The starting design is a nanobody (VHH) modelled against an Rrf2 family protein from Clostridia. Every structure and outcome here is computed, and none has been measured.

Target: MMITRESDYAIRIIRALKDGELLPLEQICQRELVPKQFAYKILKKLERSGLVSIRRGAGGGCILNRSLADLTLLDIIKAADEEFFLNPCLDSQYHCGYAASFDGCKVHCELARVQRVLEEELKRTSLDRLFNESG

Starting design: QVQLQESGGGLVQPGGSLRLSCAASGFTFSLFLMSWVRQAPGEGREWVSFINGKGNHIGYADSVKGRFTIARDNVKNTLYLLMDSLKSDDTAVYYCAKGAAFFEDSEYVYWGQGTQVTVSS

Here is the predicted structure of the unmutated complex.
Amino acid sequence: MMITRESDYAIRIIRALKDGELLPLEQICQRELVPKQFAYKILKKLERSGLVSIRRGAGGGCILNRSLADLTLLDIIKAADEEFFLNPCLDSQYHCGYAASFDGCKVHCELARVQRVLEEELKRTSLDRLFNESG
Amino acid sequence: QVQLQESGGGLVQPGGSLRLSCAASGFTFSLFLMSWVRQAPGEGREWVSFINGKGNHIGYADSVKGRFTIARDNVKNTLYLLMDSLKSDDTAVYYCAKGAAFFEDSEYVYWGQGTQVTVSS
Repeated sequence: MMITRESDYAIRIIRALKDGELLPLEQICQRELVPKQFAYKILKKLERSGLVSIRRGAGGGCILNRSLADLTLLDIIKAADEEFFLNPCLDSQYHCGYAASFDGCKVHCELARVQRVLEEELKRTSLDRLFNESG
Repeated sequence: QVQLQESGGGLVQPGGSLRLSCAASGFTFSLFLMSWVRQAPGEGREWVSFINGKGNHIGYADSVKGRFTIARDNVKNTLYLLMDSLKSDDTAVYYCAKGAAFFEDSEYVYWGQGTQVTVSS
């Protein structure tokens, strides 16, 4: 699965923050139609990756740490979705019982090549262009 | 390599003023939200103020609103904190931070070495 529910909601959360202001979680969820129960978990992942900062308490909310000109869809997807691979065997932590028995695994090599192309395409457009321009 | 160097601290009487500076290098300064935090003796770090990369969104802790002014110069890669009407409660080491730094445990925030501000009563 290339784009998960978590990645979709993460992209929406970052879009809500595009003007660089501190926004309450409730306002982000209402604006982007993100269910509150999912937003909470996703924001923690985004904070852990350094993309946003969260202020708790009265007057709190979420704010971008980085310019959207310096960010791409791949950055958000990687922050929100630990398993962004076409096939489990492309994950370096995955153990495949048959890996050694298939000499010159051409399917693995081809999927690795396609994975790299996918990631390069996701890096081509800055989020500043994506969220602030017509199209 | 991220480098943040604070300066401008010192000893001042209550009601006095100081201007802190933070020279930044090793990153594209204008792309990042910057903040000031402070740490009083024996206490945790307290967020003071932030300013986003463009400079059009600014926040202050309630304890300093109306007295402190954050500013940035993206040409000189310098962050400022103008402190007016200083009180003894403002005595602390003041740190420049890359990132919002709302919590003392923020692992993804870079900190400077700090500059001491002492307000003697």

Residues are numbered sequentially along each chain, without an antibody scheme. The binder sits across target strands and their neighbouring loops. In CDR1, its L31 and L33 make backbone hydrogen bonds to target S67 and N65, and its F32 rests on target R66. Binder L33, F50 and F102 gather around target I63, while binder W47, F102 and F103 lie against target R55. Binder H57 meets the target's D19–E21 loop, and binder Y108 reaches target R48–G50. All mutations are in the binder.

## Step 1: L33Y

Does L33Y weaken the modelled interaction with the target?

Prediction: Yes, greatly. Binder L33 packs against target I63 and N65, but with tyrosine the binder has no reliable pose. The larger, hydroxyl-bearing ring probably crowds this spot, so leucine stays.

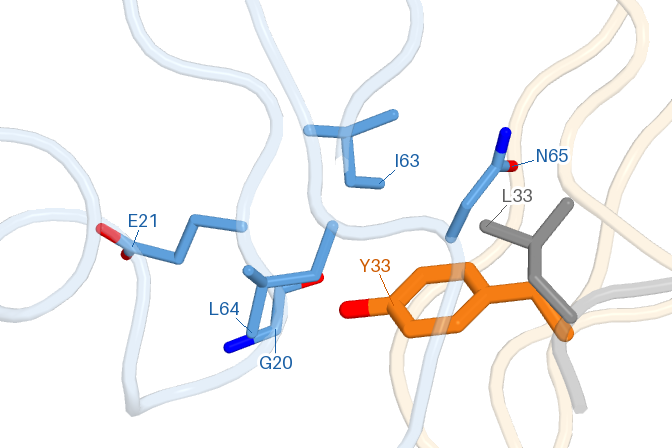
L33Y, with the old side chain gray, the new one orange, and target G20, E21 and I63–N65 blue. Each close-up shows one of several predicted models, with close polar atoms joined by dashes; the discussion ignores those that don't recur across predictions.

## Step 2: F102Y

Does F102Y compromise predicted binding relative to the best design so far?

Prediction: Yes, severely. In CDR3, binder F102 lies against target L22, S53, R55 and I63. Tyrosine adds only a hydroxyl, yet the placement becomes uncertain, suggesting that this site lacks room or a partner for it. Phenylalanine stays.

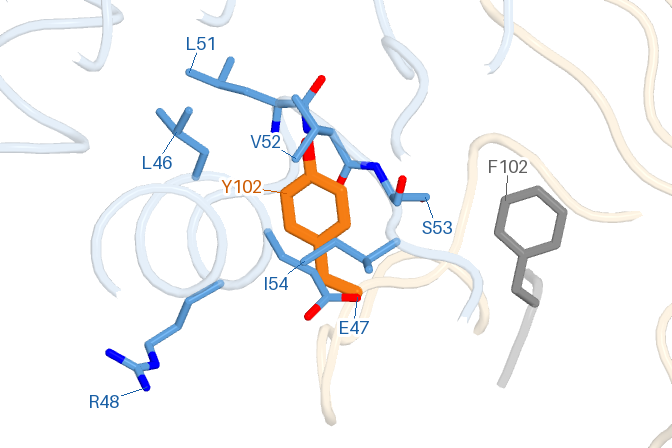
F102Y laid onto the earlier design's pose, with target L46–R48 and L51–I54.

## Step 3: L31G

Would L31G be expected to bind better or worse than the best design so far?

Prediction: Neither; about the same. Glycine gives up leucine's packing against target S67 and D70 but keeps the backbone hydrogen bond to S67. The side chain seems to add little, and the design is left unchanged.

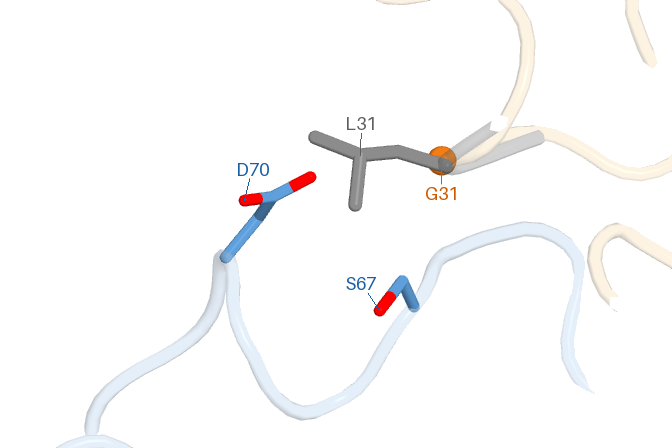
L31G beside target S67 and D70.

## Step 4: L33F

Is the L33F variant predicted to bind less or more avidly than the best design so far?

Prediction: Far less avidly. Leucine's fit against target I63 and N65 gives way to an uncertain pose. Phenylalanine has no hydroxyl, so ring size or shape is the likelier problem for both aromatics. Leucine remains.

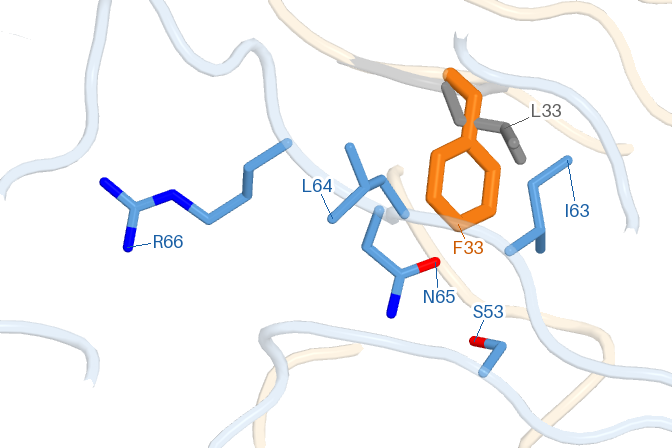
L33F laid onto the earlier design's pose, with target S53 and I63–R66.

## Step 5: L31T

Would L31T be a gain or a loss for computed binding?

Prediction: Neither one. Threonine keeps both the backbone bond to target S67 and the packing against target S67 and D70. A small polar side chain apparently serves as well as leucine, which is retained.

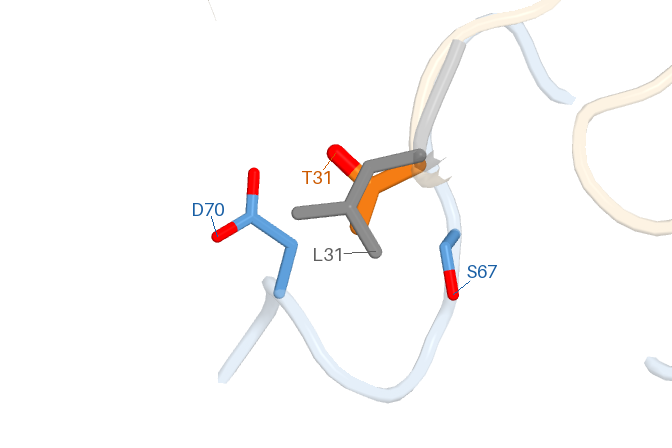
L31T beside target S67 and D70.

## Step 6: F102I

Does F102I raise predicted binding?

Prediction: It doesn't; it lowers it sharply. Isoleucine is still hydrophobic, but no dependable pose results. A shorter, branched chain probably cannot span target L22, S53, R55 and I63 as the flat ring does. The mutation is dropped.

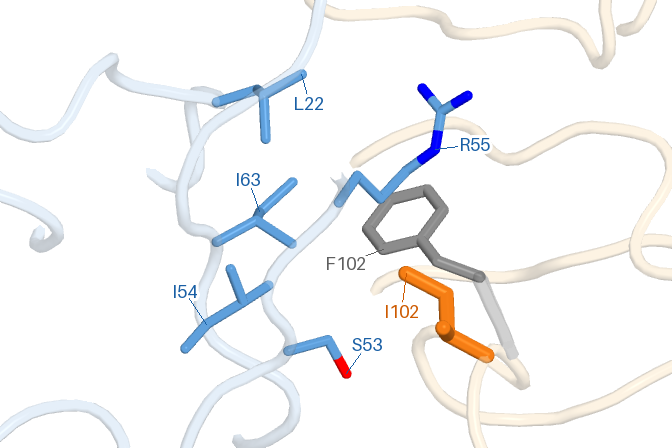
F102I with target L22, S53–R55 and I63.

## Step 7: H57Y

Does H57Y weaken the modelled interaction?

Prediction: Yes, by a wide margin. In CDR2, binder H57 hydrogen-bonds to the backbone of target D19 and rests on target G20 and E21. The variant cannot be placed confidently; perhaps the longer tyrosine overshoots that backbone partner. Histidine stays.

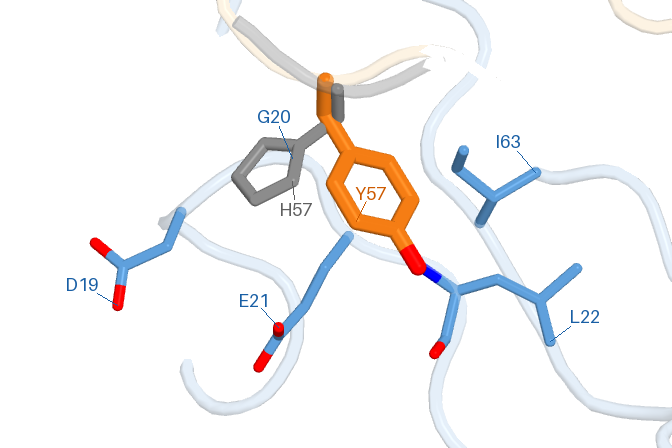
H57Y with target D19–L22 and I63.

## Step 8: L31R

Does L31R compromise predicted binding relative to the best design so far?

Prediction: No, it roughly matches it. Arginine keeps leucine's contacts and adds a salt bridge to target D70. The cost of ordering and partly dehydrating a flexible, charged chain may cancel the benefit. It is not adopted.

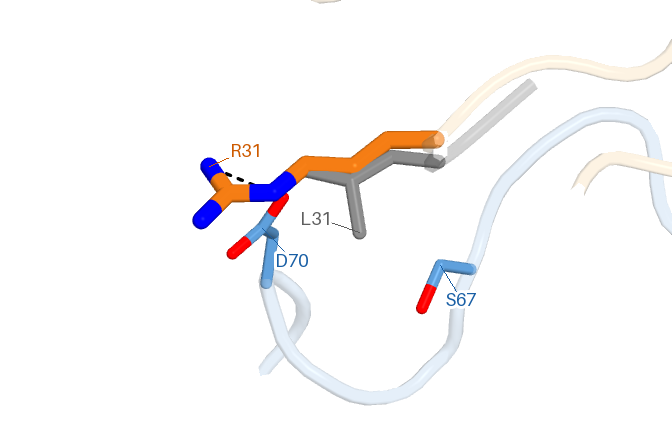
L31R beside target S67 and D70.

## Step 9: A100L

Would A100L be expected to bind better or worse than the best design so far?

Prediction: Much worse. In CDR3, binder A100 hydrogen-bonds through its backbone to target N65. Leucine leaves the pose uncertain, plausibly because its bulk obstructs that close approach. Alanine stays.

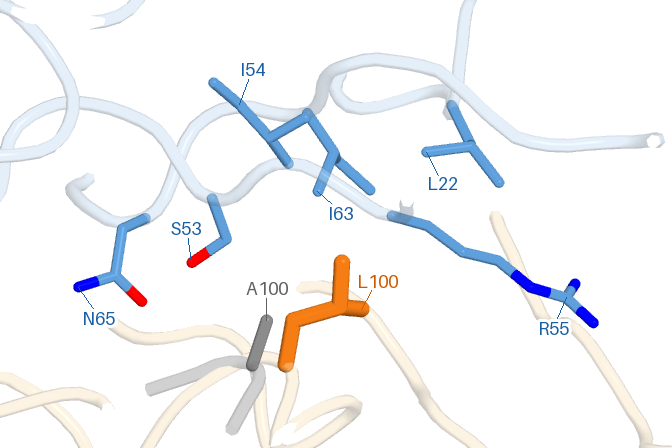
A100L with target L22, S53–R55, I63 and N65.

## Step 10: G53A

Is the G53A variant predicted to bind less or more avidly than the best design so far?

Prediction: More avidly. Binder G53, in CDR2, has no consistent target contact, and alanine only grazes target S67. However, neighbouring binder N52 gains a hydrogen bond to the backbone of target G20. Alanine is less flexible than glycine and may steady the loop in a useful shape. G53A is carried forward.

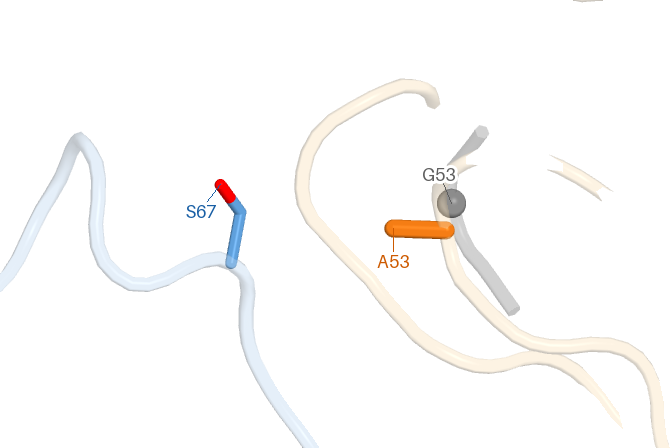
G53A beside target S67.

## Step 11: F102E

With G53A in place, would F102E be a gain or a loss for computed binding?

Prediction: A large loss. Binder F102 now covers target S53, I54, R55 and I63. Glutamate could in principle pair with that arginine, but no convincing pose emerges. Losing the ring and partly burying a charge probably cost too much, and phenylalanine stays.

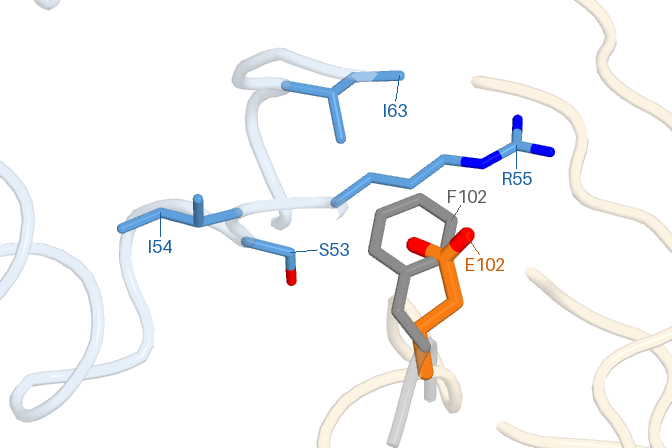
F102E with target S53–R55 and I63.

## Step 12: F102Q

Does F102Q raise predicted binding?

Prediction: It doesn't; binding falls steeply. Without the ring on target S53–R55 and I63, the placement is again unreliable. Glutamine is neutral, so charge alone is unlikely to explain the glutamate result. This mutation is also discarded.

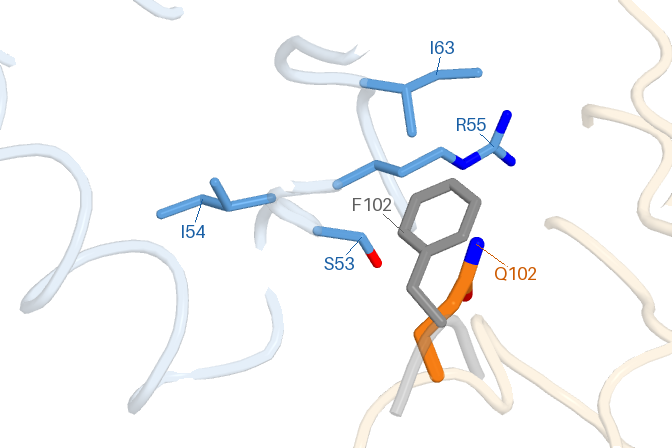
F102Q with target S53–R55 and I63.

## Step 13: N52Y

Does N52Y weaken the modelled interaction?

Prediction: Yes, greatly. Binder N52 hydrogen-bonds to the backbone of target G20, whereas the tyrosine variant has no well-defined pose. A bulky ring probably cannot fit where the compact amide does. Asparagine remains.

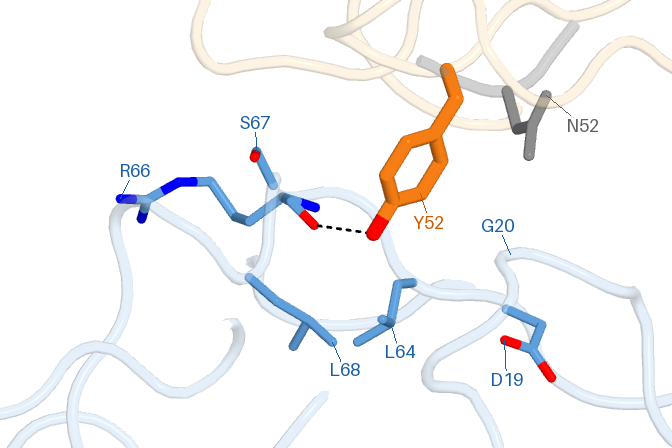
N52Y with target D19, G20, L64 and R66–L68.

## Step 14: F102S

Does F102S compromise predicted binding relative to the best design so far?

Prediction: Yes, severely. The serine variant cannot be positioned with confidence. Its small polar side chain presumably replaces little of the ring's contact with target S53–R55 and I63, so phenylalanine is kept.

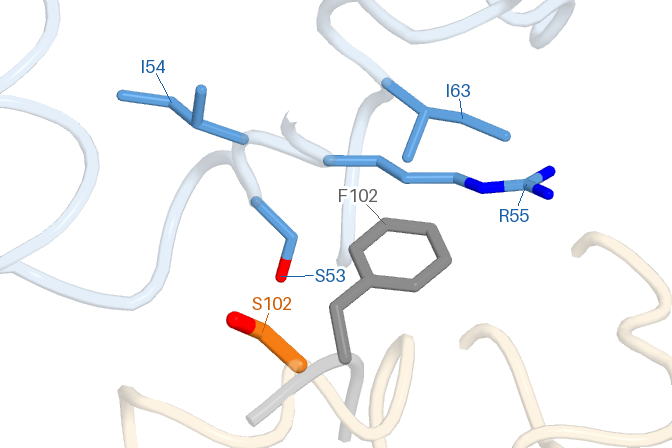
F102S with target S53–R55 and I63.

## Step 15: F103R

Would F103R be expected to bind better or worse than the best design so far?

Prediction: Better. In the G53A design, binder F103 of CDR3 only brushes target E47 and I54. Arginine forms a salt bridge with E47, on a target helix. It also comes near the like-charged target R56, but the attraction appears to outweigh that repulsion. F103R is carried forward with G53A.

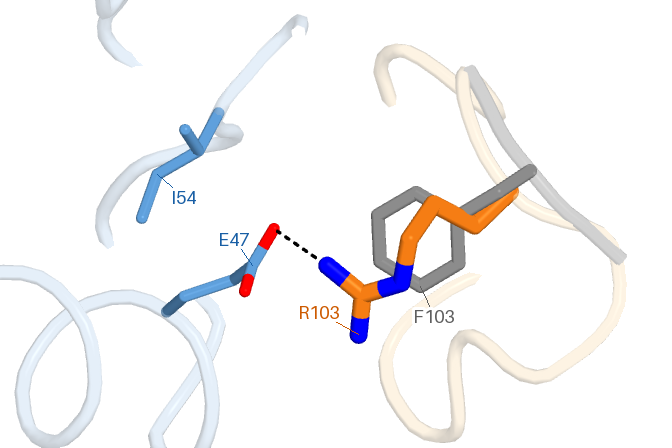
F103R beside target E47 and I54.

## Step 16: A100L

With G53A/F103R in place, would A100L be a gain or a loss for computed binding?

Prediction: A large loss. Leucine touches target S53, but alanine's backbone bond to target N65 disappears. Binder F102 also loses contact with target S53 and I63, and binder R103 loses its salt bridge. The extra bulk seems to displace CDR3, and alanine stays.

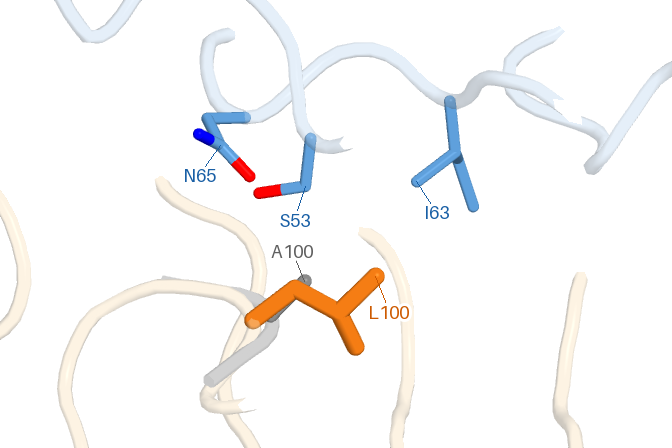
A100L with target S53, I63 and N65.

## Step 17: L33A

Does L33A raise predicted binding?

Prediction: It doesn't; it lowers it sharply. Alanine keeps the backbone bond and packing with target N65 but no longer reaches target I63. A new contact between binder F50 and target L22 does not compensate. Alongside the aromatic results, this suggests a space sized for leucine, which stays.

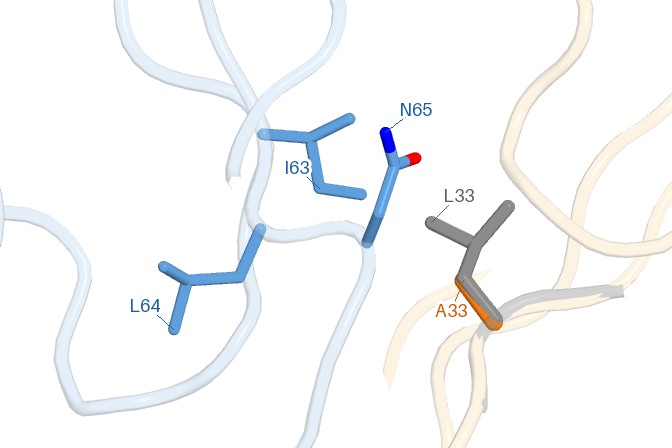
L33A beside target I63–N65.

## Step 18: Y108N

Does Y108N weaken the modelled interaction?

Prediction: No, it is essentially unaffected. In CDR3, binder Y108 rests on target E47, G50 and S53, hydrogen-bonding to the last. Asparagine keeps the target G50 contact and bonds instead to the backbone of target R48. Binder R103 and E107 gain packing against target R56 and R48 respectively, while binder A100 loses its bond to target N65. These changes appear to balance, and tyrosine is retained.

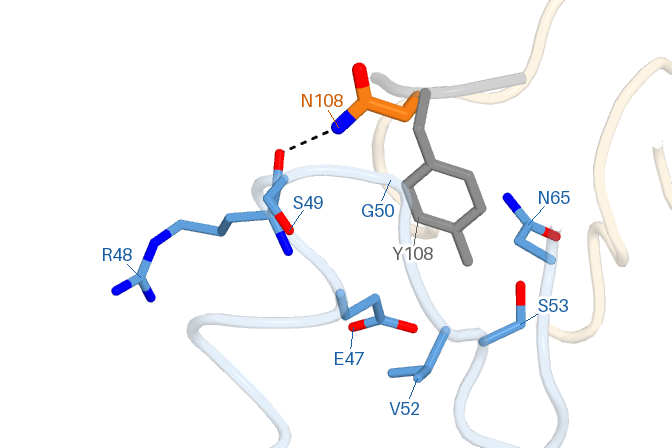
Y108N with target E47–G50, V52, S53 and N65.

## What the target wants

The best design overall is G53A/F103R, predicted to bind far better than the start, with a confidently modelled interface.

Final design: QVQLQESGGGLVQPGGSLRLSCAASGFTFSLFLMSWVRQAPGEGREWVSFINAKGNHIGYADSVKGRFTIARDNVKNTLYLLMDSLKSDDTAVYYCAKGAAFREDSEYVYWGQGTQVTVSS

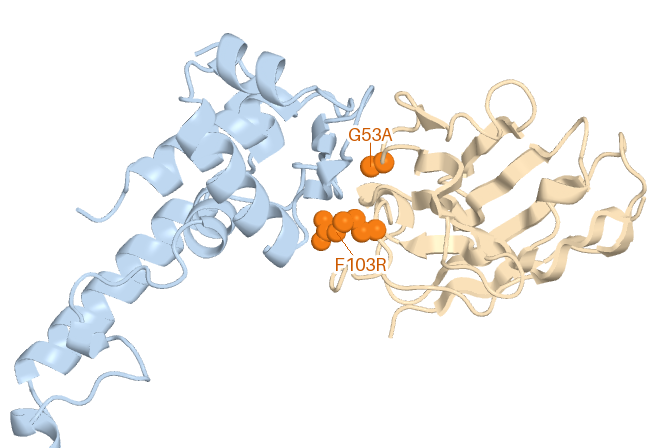
The final complex, with the target pale blue, the binder pale orange, and the side chains changed by G53A/F103R as orange spheres.

The predictions favor a closely fitted hydrophobic core around target I63, with leucine at binder position 33 and phenylalanine at 102. Alanine or aromatic rings at 33 fare badly, as does every replacement tried at 102, even tyrosine. Binder F32, W47 and F50 add packing, though no step tests them.

Around that core, the predictions favor compact binder residues: alanine at 100, asparagine at 52 and histidine at 57. Added bulk is best avoided at all three. The computed gains come from alanine at binder position 53, possibly by steadying CDR2, and arginine at 103, which pairs with target E47.

Binder position 31 appears to work through its backbone and accepts glycine, threonine or arginine, while 108 tolerates asparagine. The salt bridge from binder R31 to target D70 brings no predicted gain, so an added contact does not by itself make a better design.